# Designing a minibinder against a human phosphoinositide 3-kinase domain

A binder at this site has to cover oily side chains on a β-sheet while accommodating the charged residues around them. Burying nonpolar surface releases ordered water, but burying a polar group costs energy unless it finds a partner. The target comes from human phosphatidylinositol 4-phosphate 3-kinase C2 domain-containing subunit alpha, and the binder is an 81-residue helical protein.

Target sequence: SNADEPILSFSPKTYSFRQDGRIKEVSVFTYHKKYNPDKHYIYVVRILREGQIEPSFVFRTFDEFQELHNKLSIIFPLWKLPGFPNRMVLGRTHIKDVAAKRKIELNSYLQSLMNASTDVAECDLVCTFFHPLLRDEKAEGIA

Starting binder: RRRRRRSAVERFEEEIERIMEEDLDESVKRFLRMILRIVRFLRSDNGGGDEDDEEDDEEFIKAFRELIKEAIKEYRERKRQ

In silico complex, binder last:
Amino acid sequence: SNADEPILSFSPKTYSFRQDGRIKEVSVFTYHKKYNPDKHYIYVVRILREGQIEPSFVFRTFDEFQELHNKLSIIFPLWKLPGFPNRMVLGRTHIKDVAAKRKIELNSYLQSLMNASTDVAECDLVCTFFHPLLRDEKAEGIA
Amino acid sequence: RRRRRRSAVERFEEEIERIMEEDLDESVKRFLRMILRIVRFLRSDNGGGDEDDEEDDEEFIKAFRELIKEAIKEYRERKRQ
């Protein structure tokens, strides 16, 4: 059944900042190539939560950022979010250059999002986007 | 001959090991270990054969090296106070 369908397609359930703690700082810290299944880039998101001395990291693809933006646009239709980077890029040359530009643009997007009103910045959708996935826990050695 | 040349990740691992020999709080050492695991997770080792793999690895490792440098600097300043 679809009764408990997750708020983001790549997350197992919905989370709230009441449970996870508020984010003090977030950035798209870097990016790197991955080969499975095809060559693509993954973005490394650095998160510092309130009460933490050391940051943690989650790993998100451009498509996962795109889903976040699309769903925020549905939830907050009257509040204009910052422009989201263009998904379509002319030509396929210089995939690393596309990733480097996307890293900068996605970081700017996150800065604008987290500086938005509390209703937007602290909604469950945003919290769930930053909640660690299994891949993130394995990368950090928590799982 | 290539076996004698250390990869970007191996050089980073050796750098982290040297830093961890210093008198650092366990929380700082846990952070360094986490960073090393992330670098190993991200490194270009599984799809294989991109000619720029070492250069690309060095680029993302540089970001983590800078992060560690800042963290250690802040740690040392707190200890001085």
């Amino acid at each position: 059944s679809n009764a408990d369908e997750p708020i983001l397609s790549f997350s197992p359930k919905t989370y709230s900042f009441r449970q996870d703690g508020r984010i003090k700082e977030v950035s798209v810290f870097t990016y790197h190539k991955k080969y499975n299944p095809d060559k693509h880039y993954i973005y490394v998101v650095r998160i510092l939560r309130e009460g933490q001395i050391e940051p943690s990291f989650v790993f998100r693809t451009f498509d996962e950022f795109q889903e976040l933006h699309n769903k925020l646009s549905i939830i907050f239709p009257l509040w204009k979010l910052p422009g989201f980077p263009n998904r379509m890029v002319l030509g396929r040359t210089h995939i690393k250059d596309v990733a480097a530009k996307r890293k900068i643009e996605l970081n700017s997007y996150l800065q604008s999002l987290m500086n938005a009103s509390t209703d937007v910045a602290e909604c469950d959708l945003v919290c769930t986007f930053f909640h660690p996935l299994l891949r993130d826990e394995k990368a950090e050695g928590i799982a | 001959r290539r076996r004698r040349r250390r990869s970007a990740v191996e050089r980073f691992e050796e750098e982290i090991e040297r830093i961890m020999e210093e008198d650092l709080d366990e929380s700082v050492k846990r952070f360094l270990r986490m960073i090393l695991r992330i670098v190993r997770f991200l490194r270009s080792d599984n799809g294989g054969g991109d000619e720029d793999d070492e250069e690309d690895d060095e680029e993302f490792i540089k970001a983590f090296r800078e992060l560690i440098k800042e963290a250690i600097k802040e740690y040392r300043e707190r200890k001085r106070q």

All structures here are computed, and every effect on binding is judged from those models rather than measured. Each variant is built on the current lead, initially the starting binder, and compared with it. Replacements always refer to the binder.

## Helix 2 and the target's sheet

The first variant is F41L+L42A. Binder Phe41 rests on target Phe59 and Ala139, and Leu42 on target Val44 and Phe59; their backbones hydrogen-bond to target Lys34 and His32, respectively. The pair is predicted to impair binding. Leu41 lies against Lys138 and Ala139 without the Lys34 bond, and Ala42 reaches only His32. The smaller side chains probably leave Phe59 poorly covered.

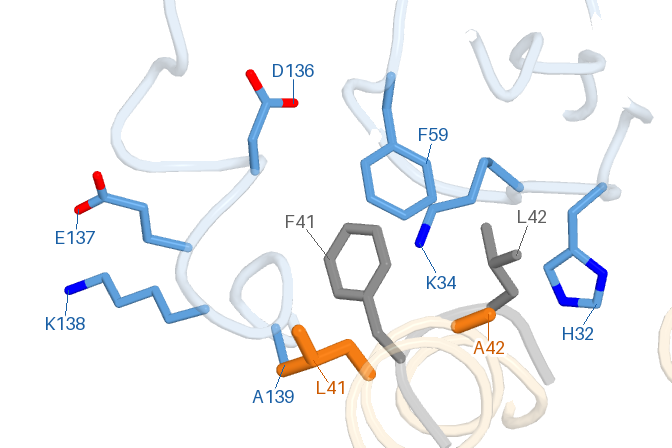
F41L+L42A near target His32, Lys34, Phe59 and Ala139, with old side chains in gray, new ones in orange and target residues in blue. Throughout, dashed lines are the polar contacts of just the one model drawn; the text counts only contacts that most of the models share.

I38L+F41M changes Phe41 together with Ile38, which touches target Phe57, Phe59 and Glu140. The calculation strongly disfavors it. Leu38 keeps both rings but trades Glu140 for Ala139, while Met41 loses Phe59 and the Lys34 bond. Nonpolar character alone seems insufficient here, so shape probably matters too.

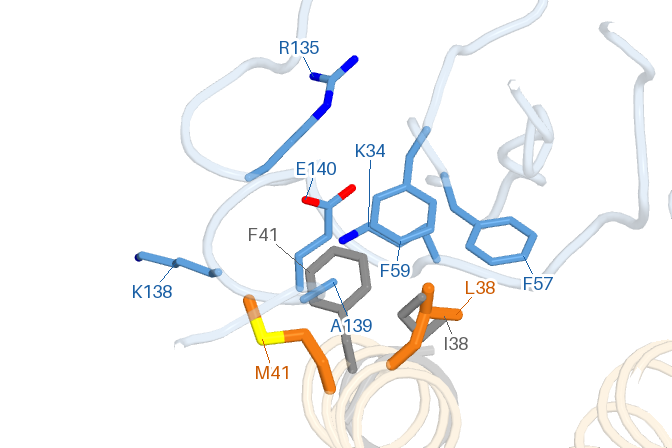
I38L+F41M beside target Phe57, Phe59, Ala139 and Glu140.

## Contacts along helices 2 and 3

In M34F+R43A+D56T+F60S, the original Met34 contacts target Phe57 and Glu140, Arg43 grazes target His32, Asp56 pairs with target Lys33 and Lys96, and Phe60 leans on His32. Predicted binding is essentially unchanged. Phe34 keeps the methionine's partners, Thr56 gives up the salt bridges, and Ser60 hydrogen-bonds to His32 and the backbone of target Tyr31. New polar contacts may offset the lost ones.

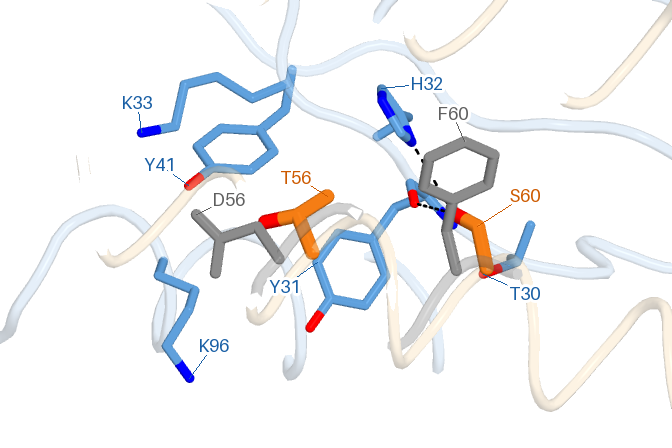
D56T and F60S near target Tyr31, His32, Lys33 and Lys96.

F31Y+I38L+L42A+F60L alters Phe31, which lies on target Glu54 and Pro55, along with Ile38 and Leu42 over the sheet and Phe60 at His32. By the model, this variant is much less likely to bind. Tyr31 and Leu60 retain their partners, whereas Leu38 loses Glu140 and Ala42 loses Val44 and Phe59. Looser packing on the sheet is a plausible cause, though no replacement is isolated.

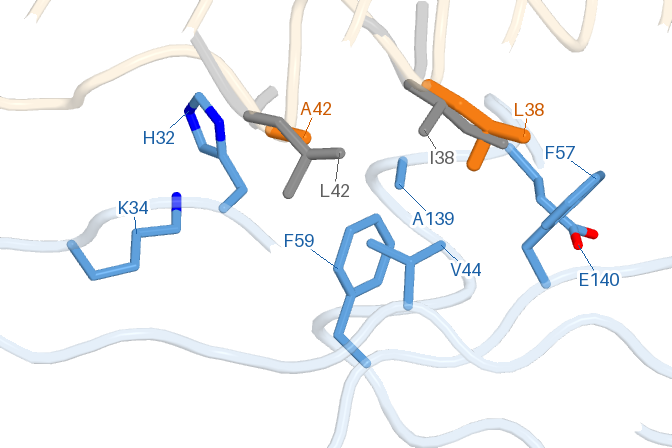
I38L and L42A with target Val44, Phe57, Phe59 and Glu140.

L42Q+L67K replaces Leu42, on target Val44 and Phe59, and Leu67, on target Phe29 and Phe57. The predicted effect is strongly negative. The model cannot place the binder reliably, so the new contacts are unknown. Bringing an amide and a charge onto oily surface could be costly, but their separate effects cannot be told apart.

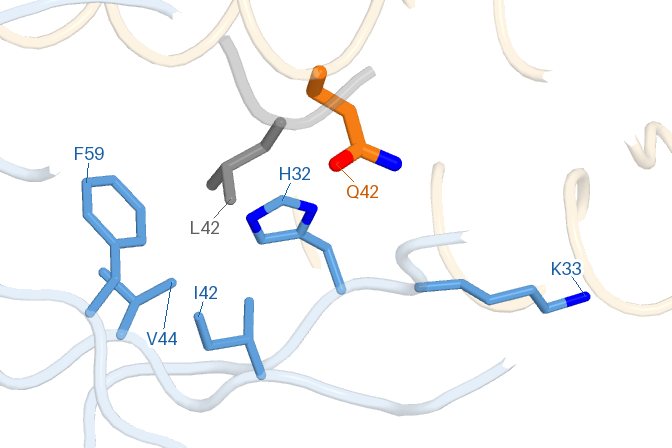
L42Q in the region of target His32, Val44 and Phe59.

F31I+D57E changes the ring against target Glu54 and Pro55 and the aspartate that hydrogen-bonds to target His32. Binding is predicted to suffer greatly. Ile31 touches Glu54 but not Pro55, and Glu57 finds no lasting partner. Proline often stacks well against aromatic rings, which a branched isoleucine may be unable to imitate.

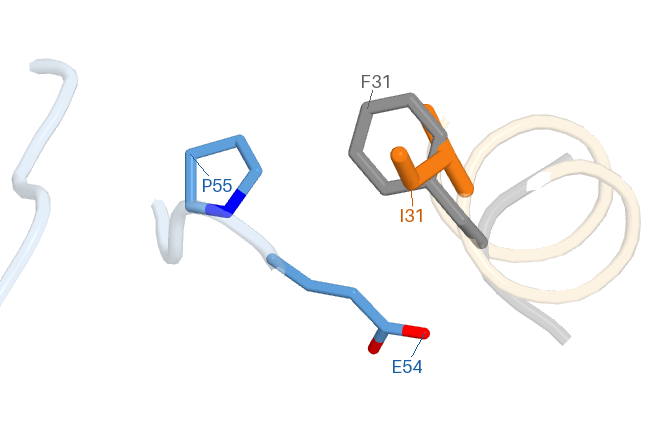
F31I beside target Glu54 and Pro55.

Next comes R43Q+D57G+F60Y+F64L. Arg43, Asp57 and Phe60 all lie by target His32, while Phe64 spans target Phe29 and Phe57. This set is heavily disfavored by the calculation. Tyr60 adds contact with target Thr30, but Gly57 loses its hydrogen bond and Leu64 reaches only Phe29. Reduced aromatic packing could contribute, as could glycine's tendency to destabilize helices.

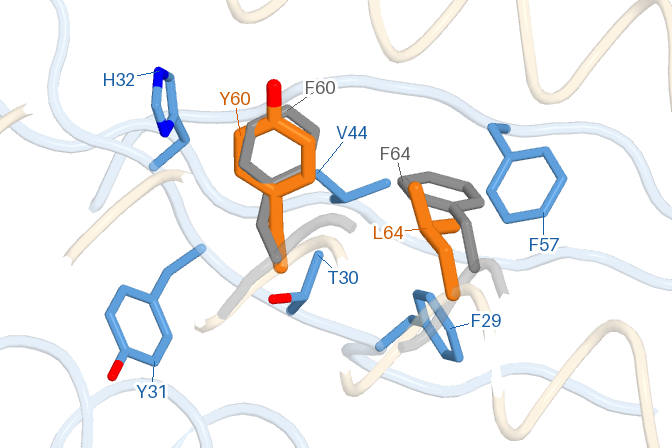
F60Y and F64L near target Phe29, Thr30, His32 and Phe57.

## The rim of the interface

F60L on its own replaces the ring that leans on target His32. It is predicted to improve binding, and the variant becomes the current lead. Leu60 still touches His32 and binder Ile35 loses target Phe57, so the contacts do not explain the gain. Leucine may simply fit this edge or the helix better. The same replacement appeared in a strongly disfavored combination, showing how grouped changes can hide a useful one.

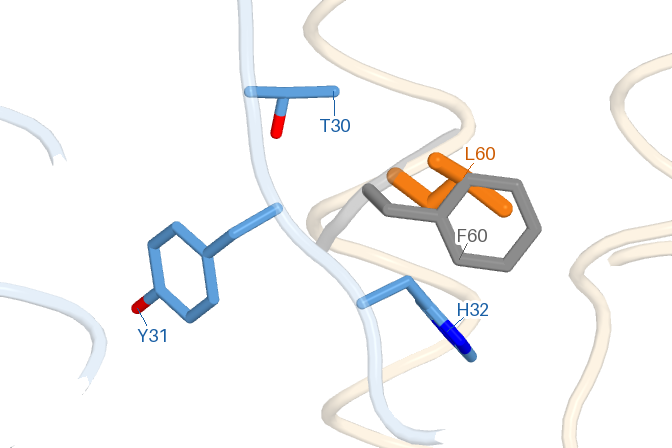
F60L beside target Thr30, Tyr31 and His32.

F31D puts a carboxylate in place of the ring on target Glu54 and Pro55. The model makes binding far less likely. Asp31 loses Pro55 and sits close to the negatively charged Glu54, and the backbone bond between binder Ile38 and target Ala139 disappears. Charge repulsion probably compounds the loss of packing.

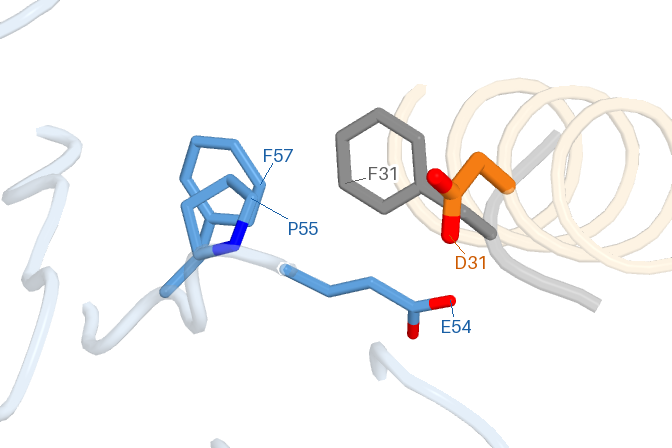
F31D with target Glu54, Pro55 and Phe57.

R37N+D50T replaces Arg37, which touches target Gly141, and the loop residue Asp50, which pairs with target Lys33 and Lys39 and hydrogen-bonds to target Tyr35. The predicted effect is positive, and both replacements join the current lead. Asn37 contacts Gly141 and Glu140 and hydrogen-bonds to the latter's backbone, while Thr50 has no persistent partner. The short amide may anchor this edge, although the variant does not isolate it. Exposed salt bridges compete with water and can be worth little.

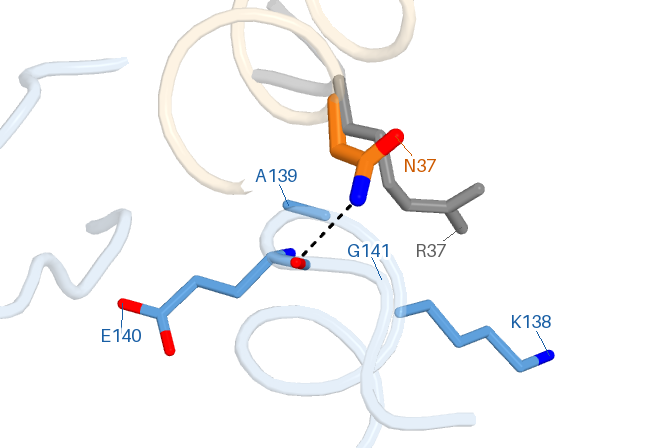
R37N near target Ala139, Glu140 and Gly141.

## Central and peripheral positions

I38Y+R43Q+A63F+F64W involves Ile38 on target Phe57, Phe59 and Glu140, Arg43 near target His32, Ala63 on target Phe29, and Phe64 on Phe29 and Phe57. It is predicted to impair binding severely. Phe63 adds target Thr30 and Trp64 adds target Val44, but Tyr38 loses the backbone bond to target Ala139. So much added bulk may crowd the interface despite the extra contacts.

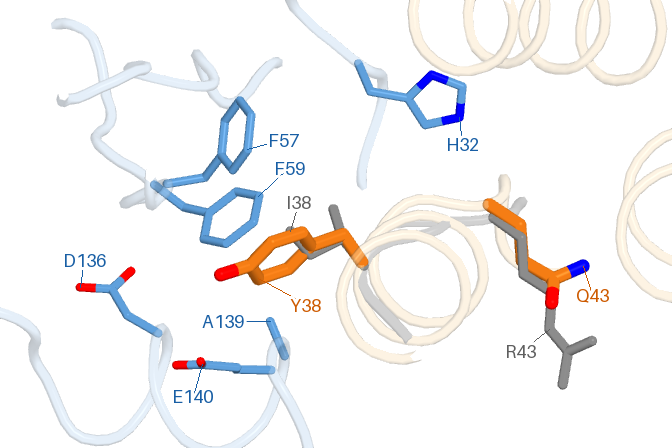
I38Y and R43Q with target His32, Phe57, Phe59 and Ala139.

V28F enlarges a residue that only brushes target Glu54. The calculation shows no clear preference, so the current lead stays. Phe28 lies against Glu54, and binder Arg78 forms a salt bridge to that glutamate. These contacts at the rim apparently add little.

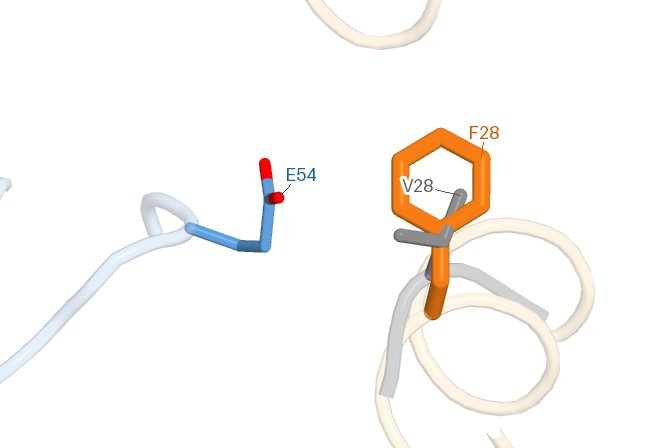
V28F beside target Glu54.

In R4Q+E14D+D52E+A63T, Arg4 and Glu14 have no regular target partner, Asp52 grazes target Lys33, and Ala63 touches target Phe29. The predicted effect is neutral. Thr63 keeps Phe29 and the others remain marginal or detached, which probably explains why so little changes.

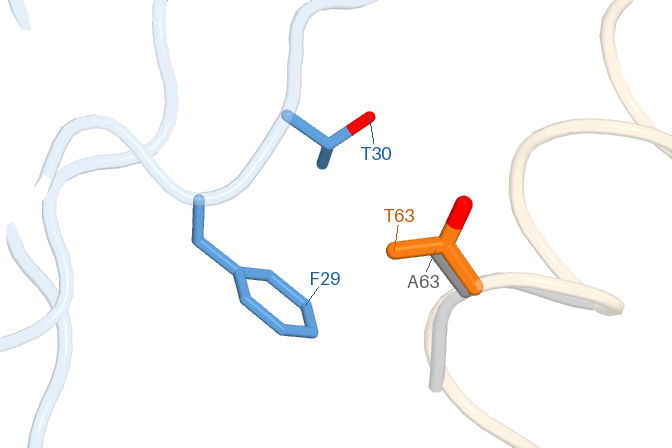
A63T near target Phe29 and Thr30.

S27G+D56Q+D57N+L67E alters Ser27 near target Glu54, Asp56 paired with target Lys33 and Lys96, Asp57 bonded to target His32, and Leu67 against target Phe29, Arg46 and Phe57. By the model, binding is about as likely as before. Gln56 exchanges its salt bridges for a hydrogen bond to the Lys33 backbone, Asn57 loses its bond, and Glu67 leaves Phe57 but pairs with Arg46. That arginine may explain why an acid is tolerated here, and it could have repelled the earlier Lys67.

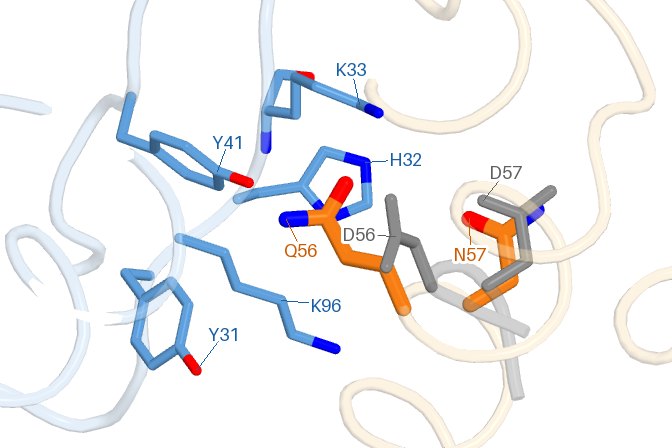
D56Q and D57N near target His32, Lys33 and Lys96.

D23K reverses the charge of a loop residue with no stable target contact. Predicted binding hardly moves. Lys23 is equally detached, so the target presumably feels little of the reversal.

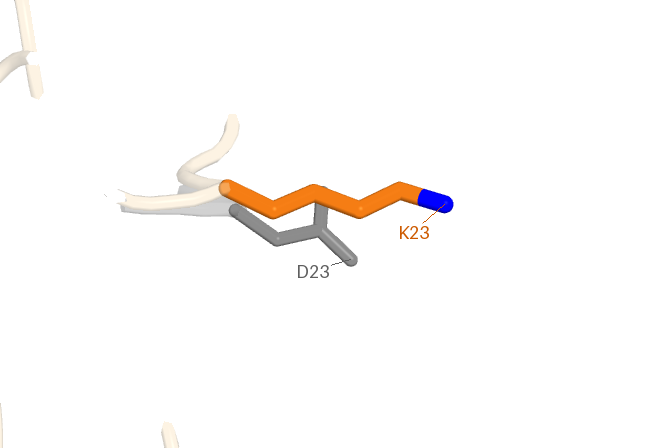
D23K, with no target residue near enough to be drawn.

G47P replaces a loop glycine that skims target Tyr35. The calculation neither favors nor disfavors it, and it is not retained. Pro47 settles against Tyr35, while binder Asp56 loses its packing against target Lys33. Small gains and losses may cancel.

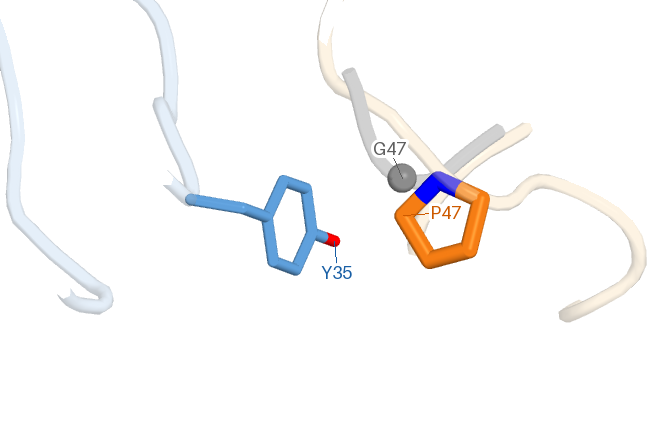
G47P beside target Tyr35.

## The aromatic patch and its neighbors

R5S+R6E+A63I+F64Y changes Arg5 and Arg6, which make no steady contact, plus Ala63 on target Phe29 and Phe64 on target Phe29 and Phe57. The predicted effect is sharply negative. Ile63 and Tyr64 both touch Phe29, but Tyr64 misses Phe57. The cause probably lies in this pair, since the other replacements stay clear of the target.

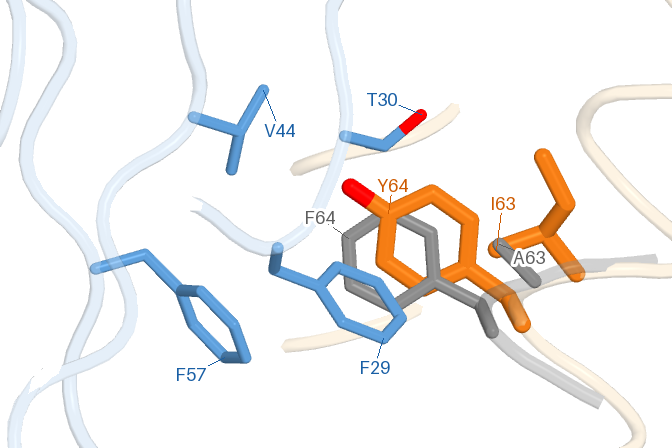
F64Y and A63I near target Phe29, Thr30, Val44 and Phe57.

F64Y alone adds a hydroxyl to the ring against target Phe29 and Phe57. This variant is strongly disfavored by the calculation. Tyr64 keeps both partners, though binder Asp53 loses its hydrogen bond to target Tyr35. The hydroxyl may be crowded or lack a partner in these oily surroundings, and this replacement could account for the preceding result as well.

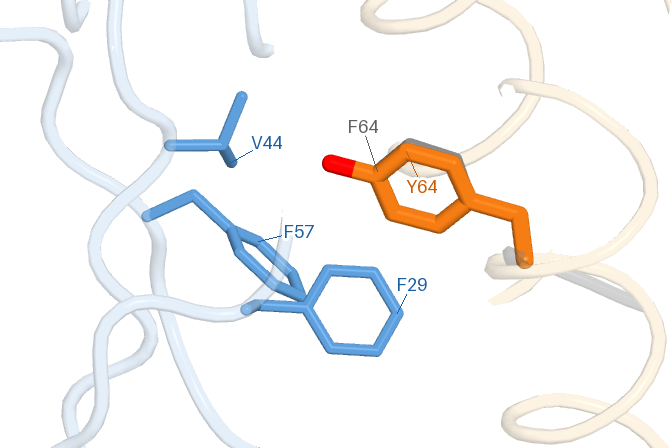
F64Y with target Phe29, Val44 and Phe57.

M20A+V28F+F41W+A63I replaces Met20, which has no lasting target contact, Val28 near target Glu54, Phe41 on target Ala139, and Ala63 on target Phe29. It is predicted to improve binding and becomes the current lead. Trp41 keeps the backbone bond to target Lys34 and spreads across target Ile42, Phe59, Arg135 and Ala139, while Ile63 adds target Thr30. Since V28F alone was neutral and Ala20 stays detached, fuller packing at 41 or 63 is the likely source, although neither is tested alone.

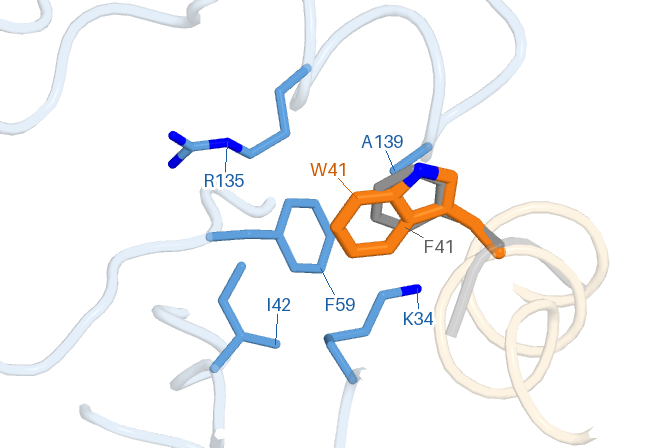
F41W among target Lys34, Ile42, Phe59, Arg135 and Ala139.

## What this target wants

The best design overall carries M20A+V28F+R37N+F41W+D50T+F60L+A63I. Its interface is modelled with confidence, and it is predicted to bind much better than the starting binder.

Final binder: RRRRRRSAVERFEEEIERIAEEDLDESFKRFLRMILNIVRWLRSDNGGGTEDDEEDDEELIKIFRELIKEAIKEYRERKRQ

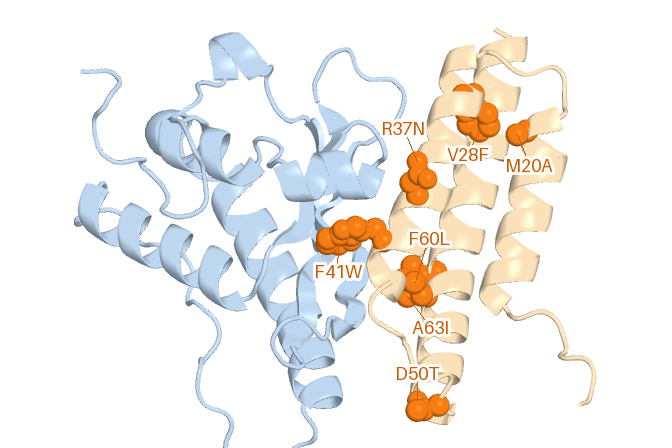
The final complex, with the target in pale blue, the binder in pale orange and side chains that differ from the start as orange spheres.

The predictions favor a closely fitted nonpolar face over target Phe29, Val44, Phe57 and Phe59. On binder helix 2, they favor an aromatic ring at 31 against target Pro55, isoleucine at 38, a large aromatic at 41, particularly tryptophan, and leucine at 42. On helix 3, they favor leucine at 60 beside target His32 and phenylalanine at 64, with room for isoleucine at 63. Support is most direct at 31, 60 and 64, where single replacements were compared.

At the rim, the favored design has asparagine at 37 bonding to the backbone of target Glu140. The binder's salt bridges from positions 50 and 56 appear negotiable, and position 67 can hold leucine or a glutamate paired with target Arg46.

The calculations argue against an acid at 31 and a tyrosine hydroxyl at 64. Less directly, they also argue against shrinking 41 or 42, making 42 polar, reshaping 38, or crowding several large rings into the center at once.